Engineer: The target is Asuc_0343, a UPF0225 protein from Actinobacillus succinogenes: MTALCPCQSGLDYADCCEPFHSFKTCPQTAEQLMRSRYCAYVLKNIDYVIQTTVPGQQAQLDKTLLQDWANDTSWTGLQIVRHQPAVSKIHSKVEFNAFFKVNDEKQTHNENSLFVKIDGRWYFVDSTVELPNQKHPCLCGSGKKFKHCCGAYL

The starting design is a 77-residue minibinder: SEKERVRREAEALIRRGERAARIARELGEYEIADQIERLIDKIERLLELPNYEKSRFLKIAMRMLEVLVRRVERLAQ

Structure prediction before any mutation:
């Protein structure tokens, strides 16, 4: 018997996030992607976190910082608050609570994350790194202006 | 601005954290002092992000630091 997936789906890891983490399949929805990224943080799989961020942003990510973060956070659960599967043809938003503890004190992190579909695959949009100017091409590679694409939903 | 507000809050918390780390070492609480110092380093690195006020890691790191600082303050009473 394999262990339950940390993503809180109720499935075994082998039948849930493992195929995503091994790149045998890709998430079919932004919610699946979000759960698989949470699971990757729990399992300290930072390569997956980086590779599922918008390709044009990946070089801006600090792998050492992400690894230290994963090593130092005690995640205790995940709850999907709201999934908006189609805020546009290629955009989805997922609001969630991620639970963690600090010296046995329960803490909650709420986030409403933006995901974009590029060439049939969902990616997380990282708003903390440098973003295009409003009238410049969008970070997702669609060819649309940022303000009319990902920027409209951040 | 929110960016300026977040920076001021982070910097104030870092100063509280530095004081708490010194107190923790004086009390022989070396593990929590080390935890505080590592969190301060992480917060300082996160403040270098272009849009750090949007960072979940900064929000979580500041919450963690506040919890640890308050624990040291309780130990010191």
């Amino acid at each position: 018997m394999t262990a339950l997936c940390p993503c809180q789906s109720g499935l075994d890891y082998a039948d849930c996030c493992e195929p995503f983490h091994s790149f045998k399949t890709c998430p079919q929805t932004a919610e699946q992607l979000m759960r698989s990224r949470y699971c990757a943080y729990v399992l300290k799989n930072i390569d997956y976190v980086i590779q599922t961020t918008v390709p044009g942003q990946q070089a801006q990510l600090d792998k050492t910082l992400l690894q230290d973060w994963a090593n130092d956070t005690s995640w205790t659960g995940l709850q999907i608050v709201r999934h908006q599967p189609a805020v546009s043809k290629i955009h989805s938003k997922v609001e969630f609570n991620a639970f963690f503890k600090v010296n046995d004190e329960k803490q909650t992190h709420n986030e409403n994350s933006l995901f974009v579909k590029i060439d049939g695959r969902w990616y997380f949009v990282d708003s903390t790194v440098e973003l295009p100017n409003q009238k410049h091409p969008c970070l997702c590679g669609s060819g649309k202006k940022f303000k009319h694409c990902c920027g409209a939903y951040l | 601005s929110e960016k300026e507000r977040v920076r001021r809050e982070a910097e104030a918390l870092i100063r509280r954290g530095e004081r708490a780390a010194r107190i923790a070492r004086e009390l022989g609480e070396y593990e929590i002092a080390d935890q505080i110092e590592r969190l301060i380093d992480k917060i300082e690195r996160l403040l270098e992000l272009p849009n750090y006020e949007k960072s979940r890691f900064l929000k979580i790191a500041m919450r963690m630091l506040e919890v640890l600082v308050r624990r040291v303050e309780r130990l010191a009473q």

How does it sit?

Analyst: All structures and outcomes here are computed, not measured, so real binding may differ. The binder's third helix lays Phe57, Ile60, Met64 and Val67 across a hydrophobic target surface including Trp69, Phe100 and Val102. Its second helix pairs Lys42 and Arg45 with target aspartates, and Asn51, in the connecting loop, hydrogen-bonds to the target's backbone from Ser127 to Val129.

Engineer: Suppose Pro50→Met/Asn51→His goes into the binder. What happens to binding?

Analyst: Little change is predicted, so neither is kept. His51 retains the backbone bond to target Thr128 but loses those to Ser127 and Val129, while Met50 touches only target Glu130.

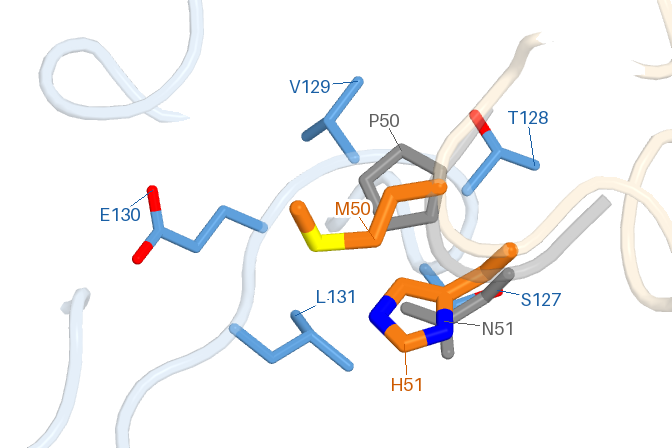
Pro50→Met/Asn51→His, with old side chains gray, new ones orange and target Ser127 to Leu131 blue. Here and below, any dashes link polar atoms that lie close in one sampled model; the text goes by what most predictions agree on, which may be fewer bonds.

Engineer: Does Pro50→Asp strengthen or weaken the complex?

Analyst: Neither, by prediction, so proline stays. Aspartate gives up packing on target Val129 and Glu130 and sits near the latter's negative charge. New salt bridges from binder Arg71 may compensate.

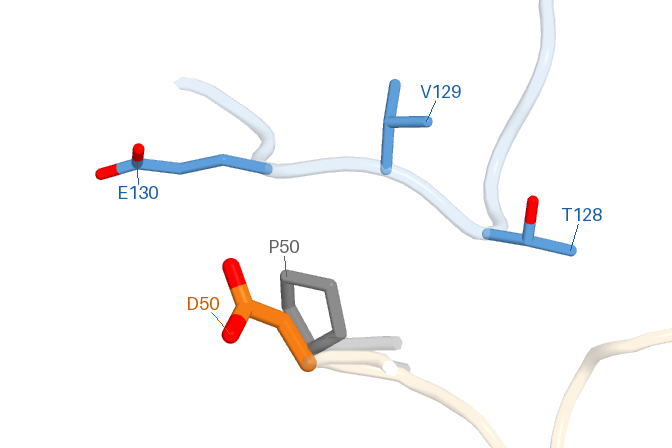
Pro50→Asp beside target Thr128, Val129 and Glu130.

Engineer: If I drop Pro50→Phe/Val67→Phe from the panel, do I miss a better binder?

Analyst: No, drop it; predicted binding declines. Both rings keep their predecessors' contacts, but binder Leu68 leaves target Val102. Bulk may disturb the fit, though neither substitution can be blamed individually.

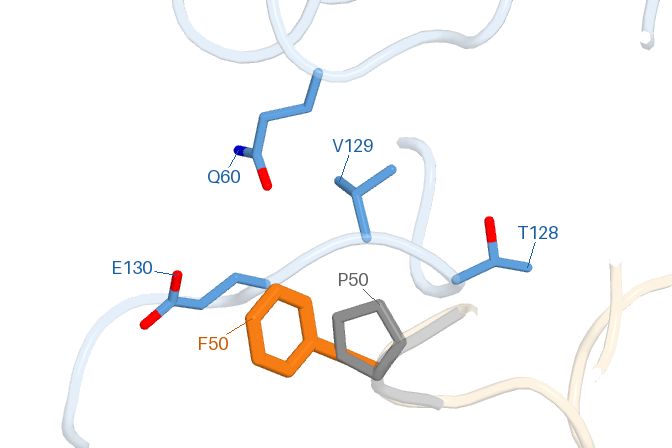
Pro50→Phe with target Gln60 and Thr128 to Glu130.

Engineer: What would Phe57→Met do to binding?

Analyst: It is expected to improve, making this the best design so far. Met57 keeps target Leu66 and Trp69 while releasing Tyr41, and binder Arg56 now reaches that tryptophan. A slimmer side chain may let the helix settle better.

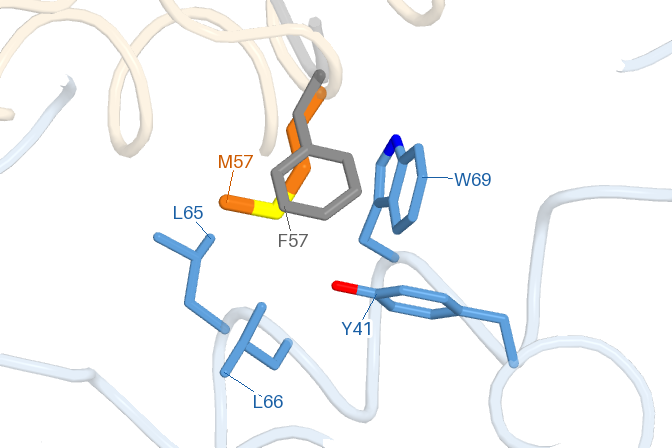
Phe57→Met among target Tyr41, Leu66 and Trp69.

Engineer: Does adding Arg56→Glu/Met57→Ile strengthen or weaken that complex?

Analyst: It strengthens it greatly in the prediction, and both carry forward. Glu56 hydrogen-bonds to target His109 and removes a positive charge near target Arg37, although a salt bridge with Glu111 becomes a like-charge pairing. Ile57 rests on target Trp69 alone, and binder Arg38 gains a salt bridge to target Asp72. The two substitutions' shares cannot be separated.

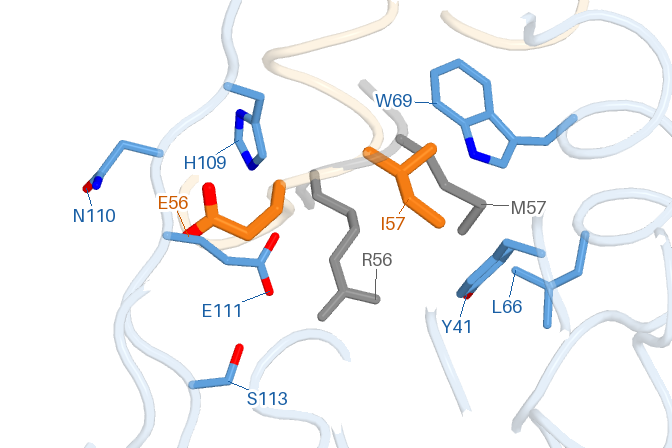
Arg56→Glu/Met57→Ile with target Trp69, His109 and Glu111.

Engineer: Would skipping Lys42→Ile/Leu49→Tyr mean missing a better binder?

Analyst: No, modelled binding is about the same. Tyr49 fills out a marginal loop contact, meeting target Leu65 and hydrogen-bonding to the Asp62 backbone, but Ile42 forfeits the salt bridge to target Asp72. Gains and losses may cancel.

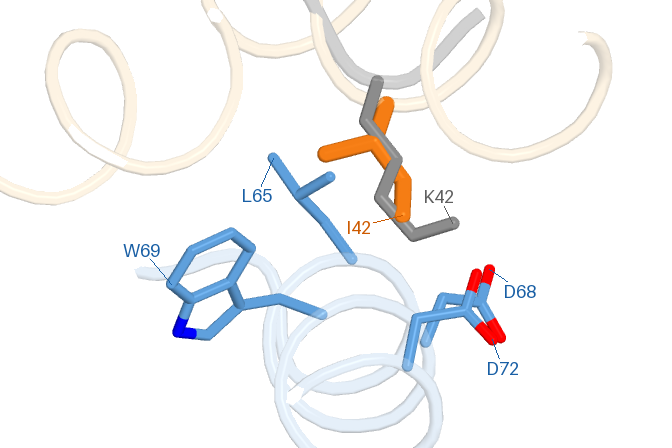
Lys42→Ile facing target Leu65, Asp68, Trp69 and Asp72.

Engineer: Suppose Lys54→Ser/Arg63→His is introduced. What follows?

Analyst: Hardly any change in computed binding, so the best design so far stands. His63 preserves arginine's hydrogen bond and packing with target Gln107, suggesting the charge is dispensable. In the binder's loop, Ser54 meets target Ser127, which lysine only grazes.

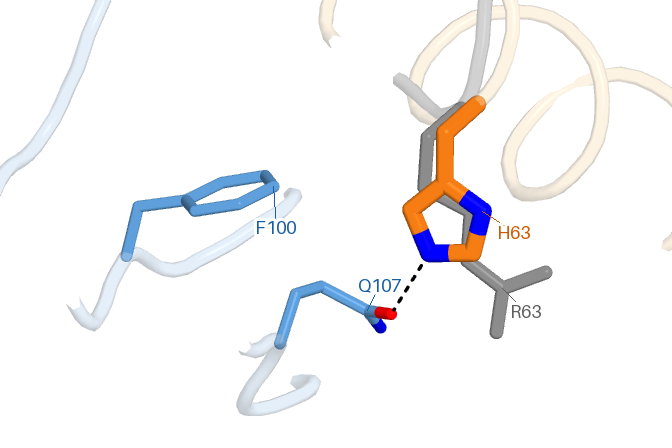
Arg63→His near target Phe100 and Gln107.

Engineer: Is the complex stronger or weaker with Glu56→His/Ile57→Phe/Ile60→Ser?

Analyst: Weaker, by prediction, so this mutant is set aside. His56 trades target His109 for a bond to the Asn110 backbone, Phe57 spreads onto target Tyr41 and Leu66, and Ser60 hydrogen-bonds to target His109. Plausibly, small polar serine covers the target's Trp69 and Phe100 poorly, but the returning phenylalanine and lost glutamate are suspects too.

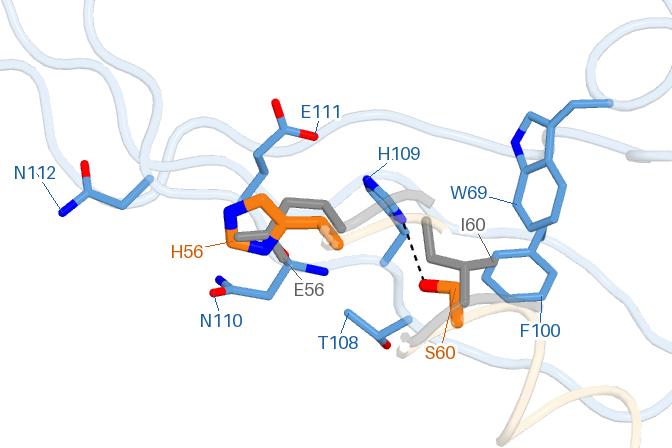
Glu56→His/Ile60→Ser with target Trp69, Phe100 and His109 to Glu111.

Engineer: Would I overlook a better binder by leaving out Lys42→Leu?

Analyst: No, it is expected to bind much the same. Leucine stays against target Asp68 and Trp69 but lets go of Leu65 and Asp72, so lysine's salt bridge seems inessential.

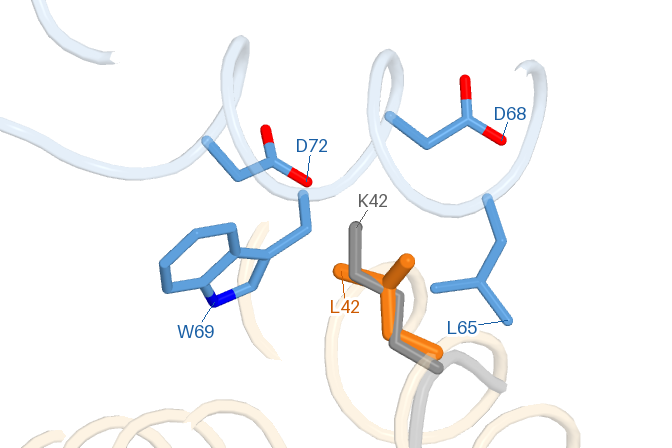
Lys42→Leu beside target Leu65, Asp68, Trp69 and Asp72.

Engineer: What happens to binding with Asn51→Ser?

Analyst: It is predicted to weaken, so asparagine stays. Serine holds target Thr128 but loses the hydrogen bonds to the Ser127 and Val129 backbone. The earlier histidine mutant loses those without a net penalty, so serine's smaller size may also matter.

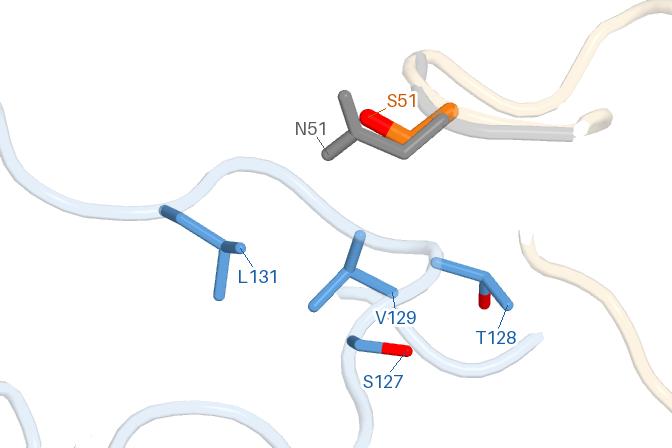
Asn51→Ser against target Ser127, Thr128 and Val129.

Engineer: Does Asn51→His/Ala61→Val/Val67→Tyr tighten or loosen the complex?

Analyst: Neither, as modelled, and none is kept. His51 again sheds those hydrogen bonds but reaches target Leu131, perhaps compensating. On the third helix, Val61 only brushes target Trp69, where alanine sits snugly, and Tyr67 maintains contact with target Val102 and Glu105.

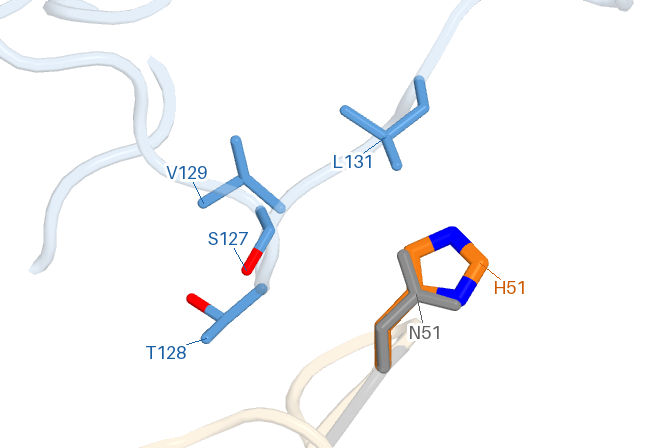
Asn51→His with target Ser127 to Val129 and Leu131.

Engineer: If Lys42→Asn comes off the panel, is a better binder lost?

Analyst: No, computed binding holds level. Asparagine scarcely reaches the target helix that lysine lies against, again suggesting that this position contributes little alone.

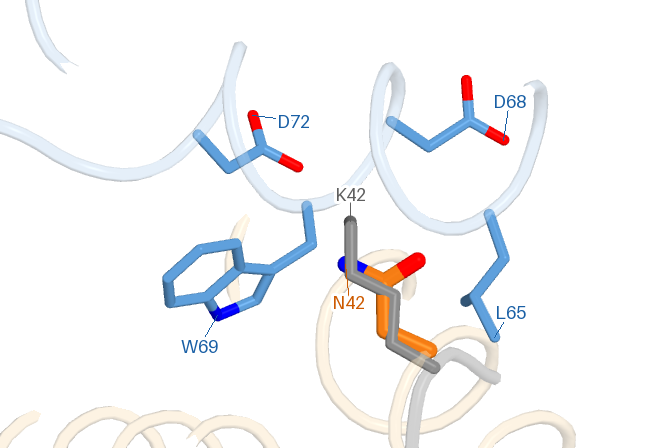
Lys42→Asn opposite target Leu65, Asp68, Trp69 and Asp72.

Engineer: Suppose the binder takes Lys42→Leu/Lys54→Arg/Ala61→Thr. How does binding respond?

Analyst: It is predicted to improve, and all three join the best design so far. Thr61 turns a packing contact with target Trp69 into a hydrogen bond, Arg54 settles against target Ser127, and Leu42 again gives up target Asp72. Leucine alone is neutral, so the gain presumably involves one or both of the others.

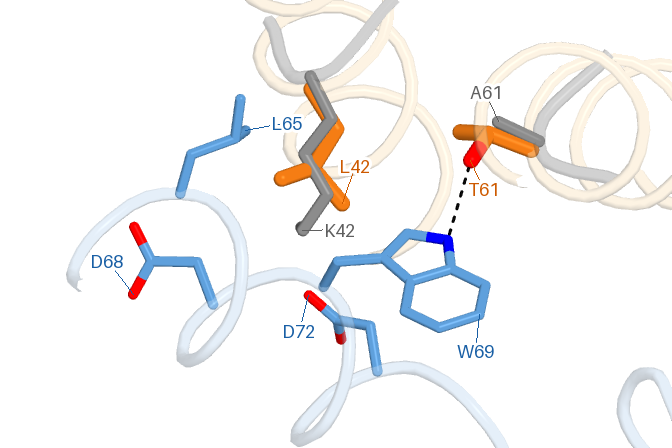
Lys42→Leu/Ala61→Thr around target Asp68, Trp69 and Asp72.

Engineer: Does Leu46→Val/Pro50→Val/Thr61→Met strengthen or weaken the complex?

Analyst: It weakens it in the prediction, so none carries forward. Val46, on the second helix, still meets target Leu65, and Val50 still meets target Val129 and Glu130. Met61 touches target Trp69 without the hydrogen bond, a plausible cost, though the valines could contribute.

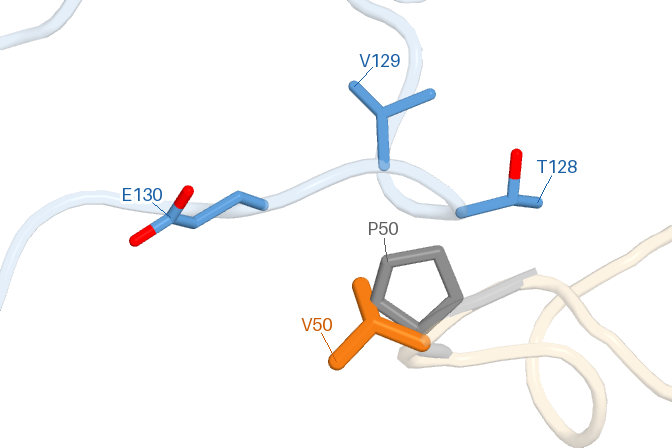
Pro50→Val alongside target Thr128, Val129 and Glu130.

Engineer: Which design ranks highest overall?

Analyst: The one carrying Lys42→Leu/Lys54→Arg/Arg56→Glu/Phe57→Ile/Ala61→Thr, with a confidently modelled interface and far better predicted binding than the start: SEKERVRREAEALIRRGERAARIARELGEYEIADQIERLIDLIERLLELPNYERSEILKITMRMLEVLVRRVERLAQ

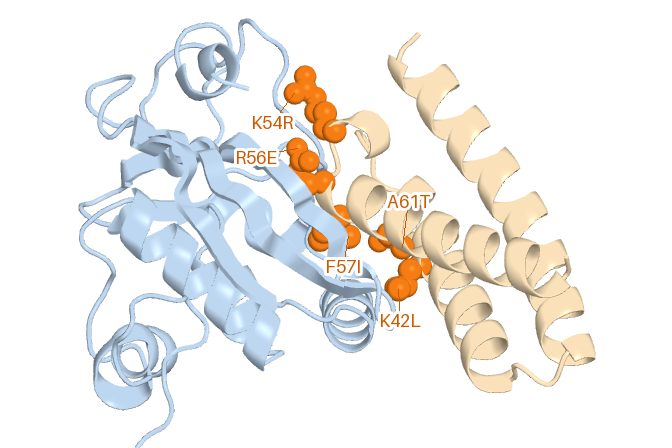
The final complex, target pale blue and binder pale orange, with side chains that differ from the start as orange spheres.

Engineer: What does this target want from a binder?

Analyst: The predictions favor a helix covering target Trp69, Phe100 and Val102 with nonaromatic hydrophobic side chains, here Ile57, Ile60, Met64, Val67 and Leu68. Hydrogen bonds surround that core: binder Glu56 to target His109, Thr61 to target Trp69, and Asn51 to the target's loop backbone, although the support for glutamate and threonine comes only from combined substitutions. Binder arginines at 38, 45, 71 and 74 pair with the acidic rim, while position 42 is permissive and 63 accepts histidine.

In the binder, the predictions disfavor phenylalanine at 57, despite its broader contacts, and serine at 51. Less certainly, they argue against serine at 60, methionine at 61, and phenylalanines at 50 and 67 together.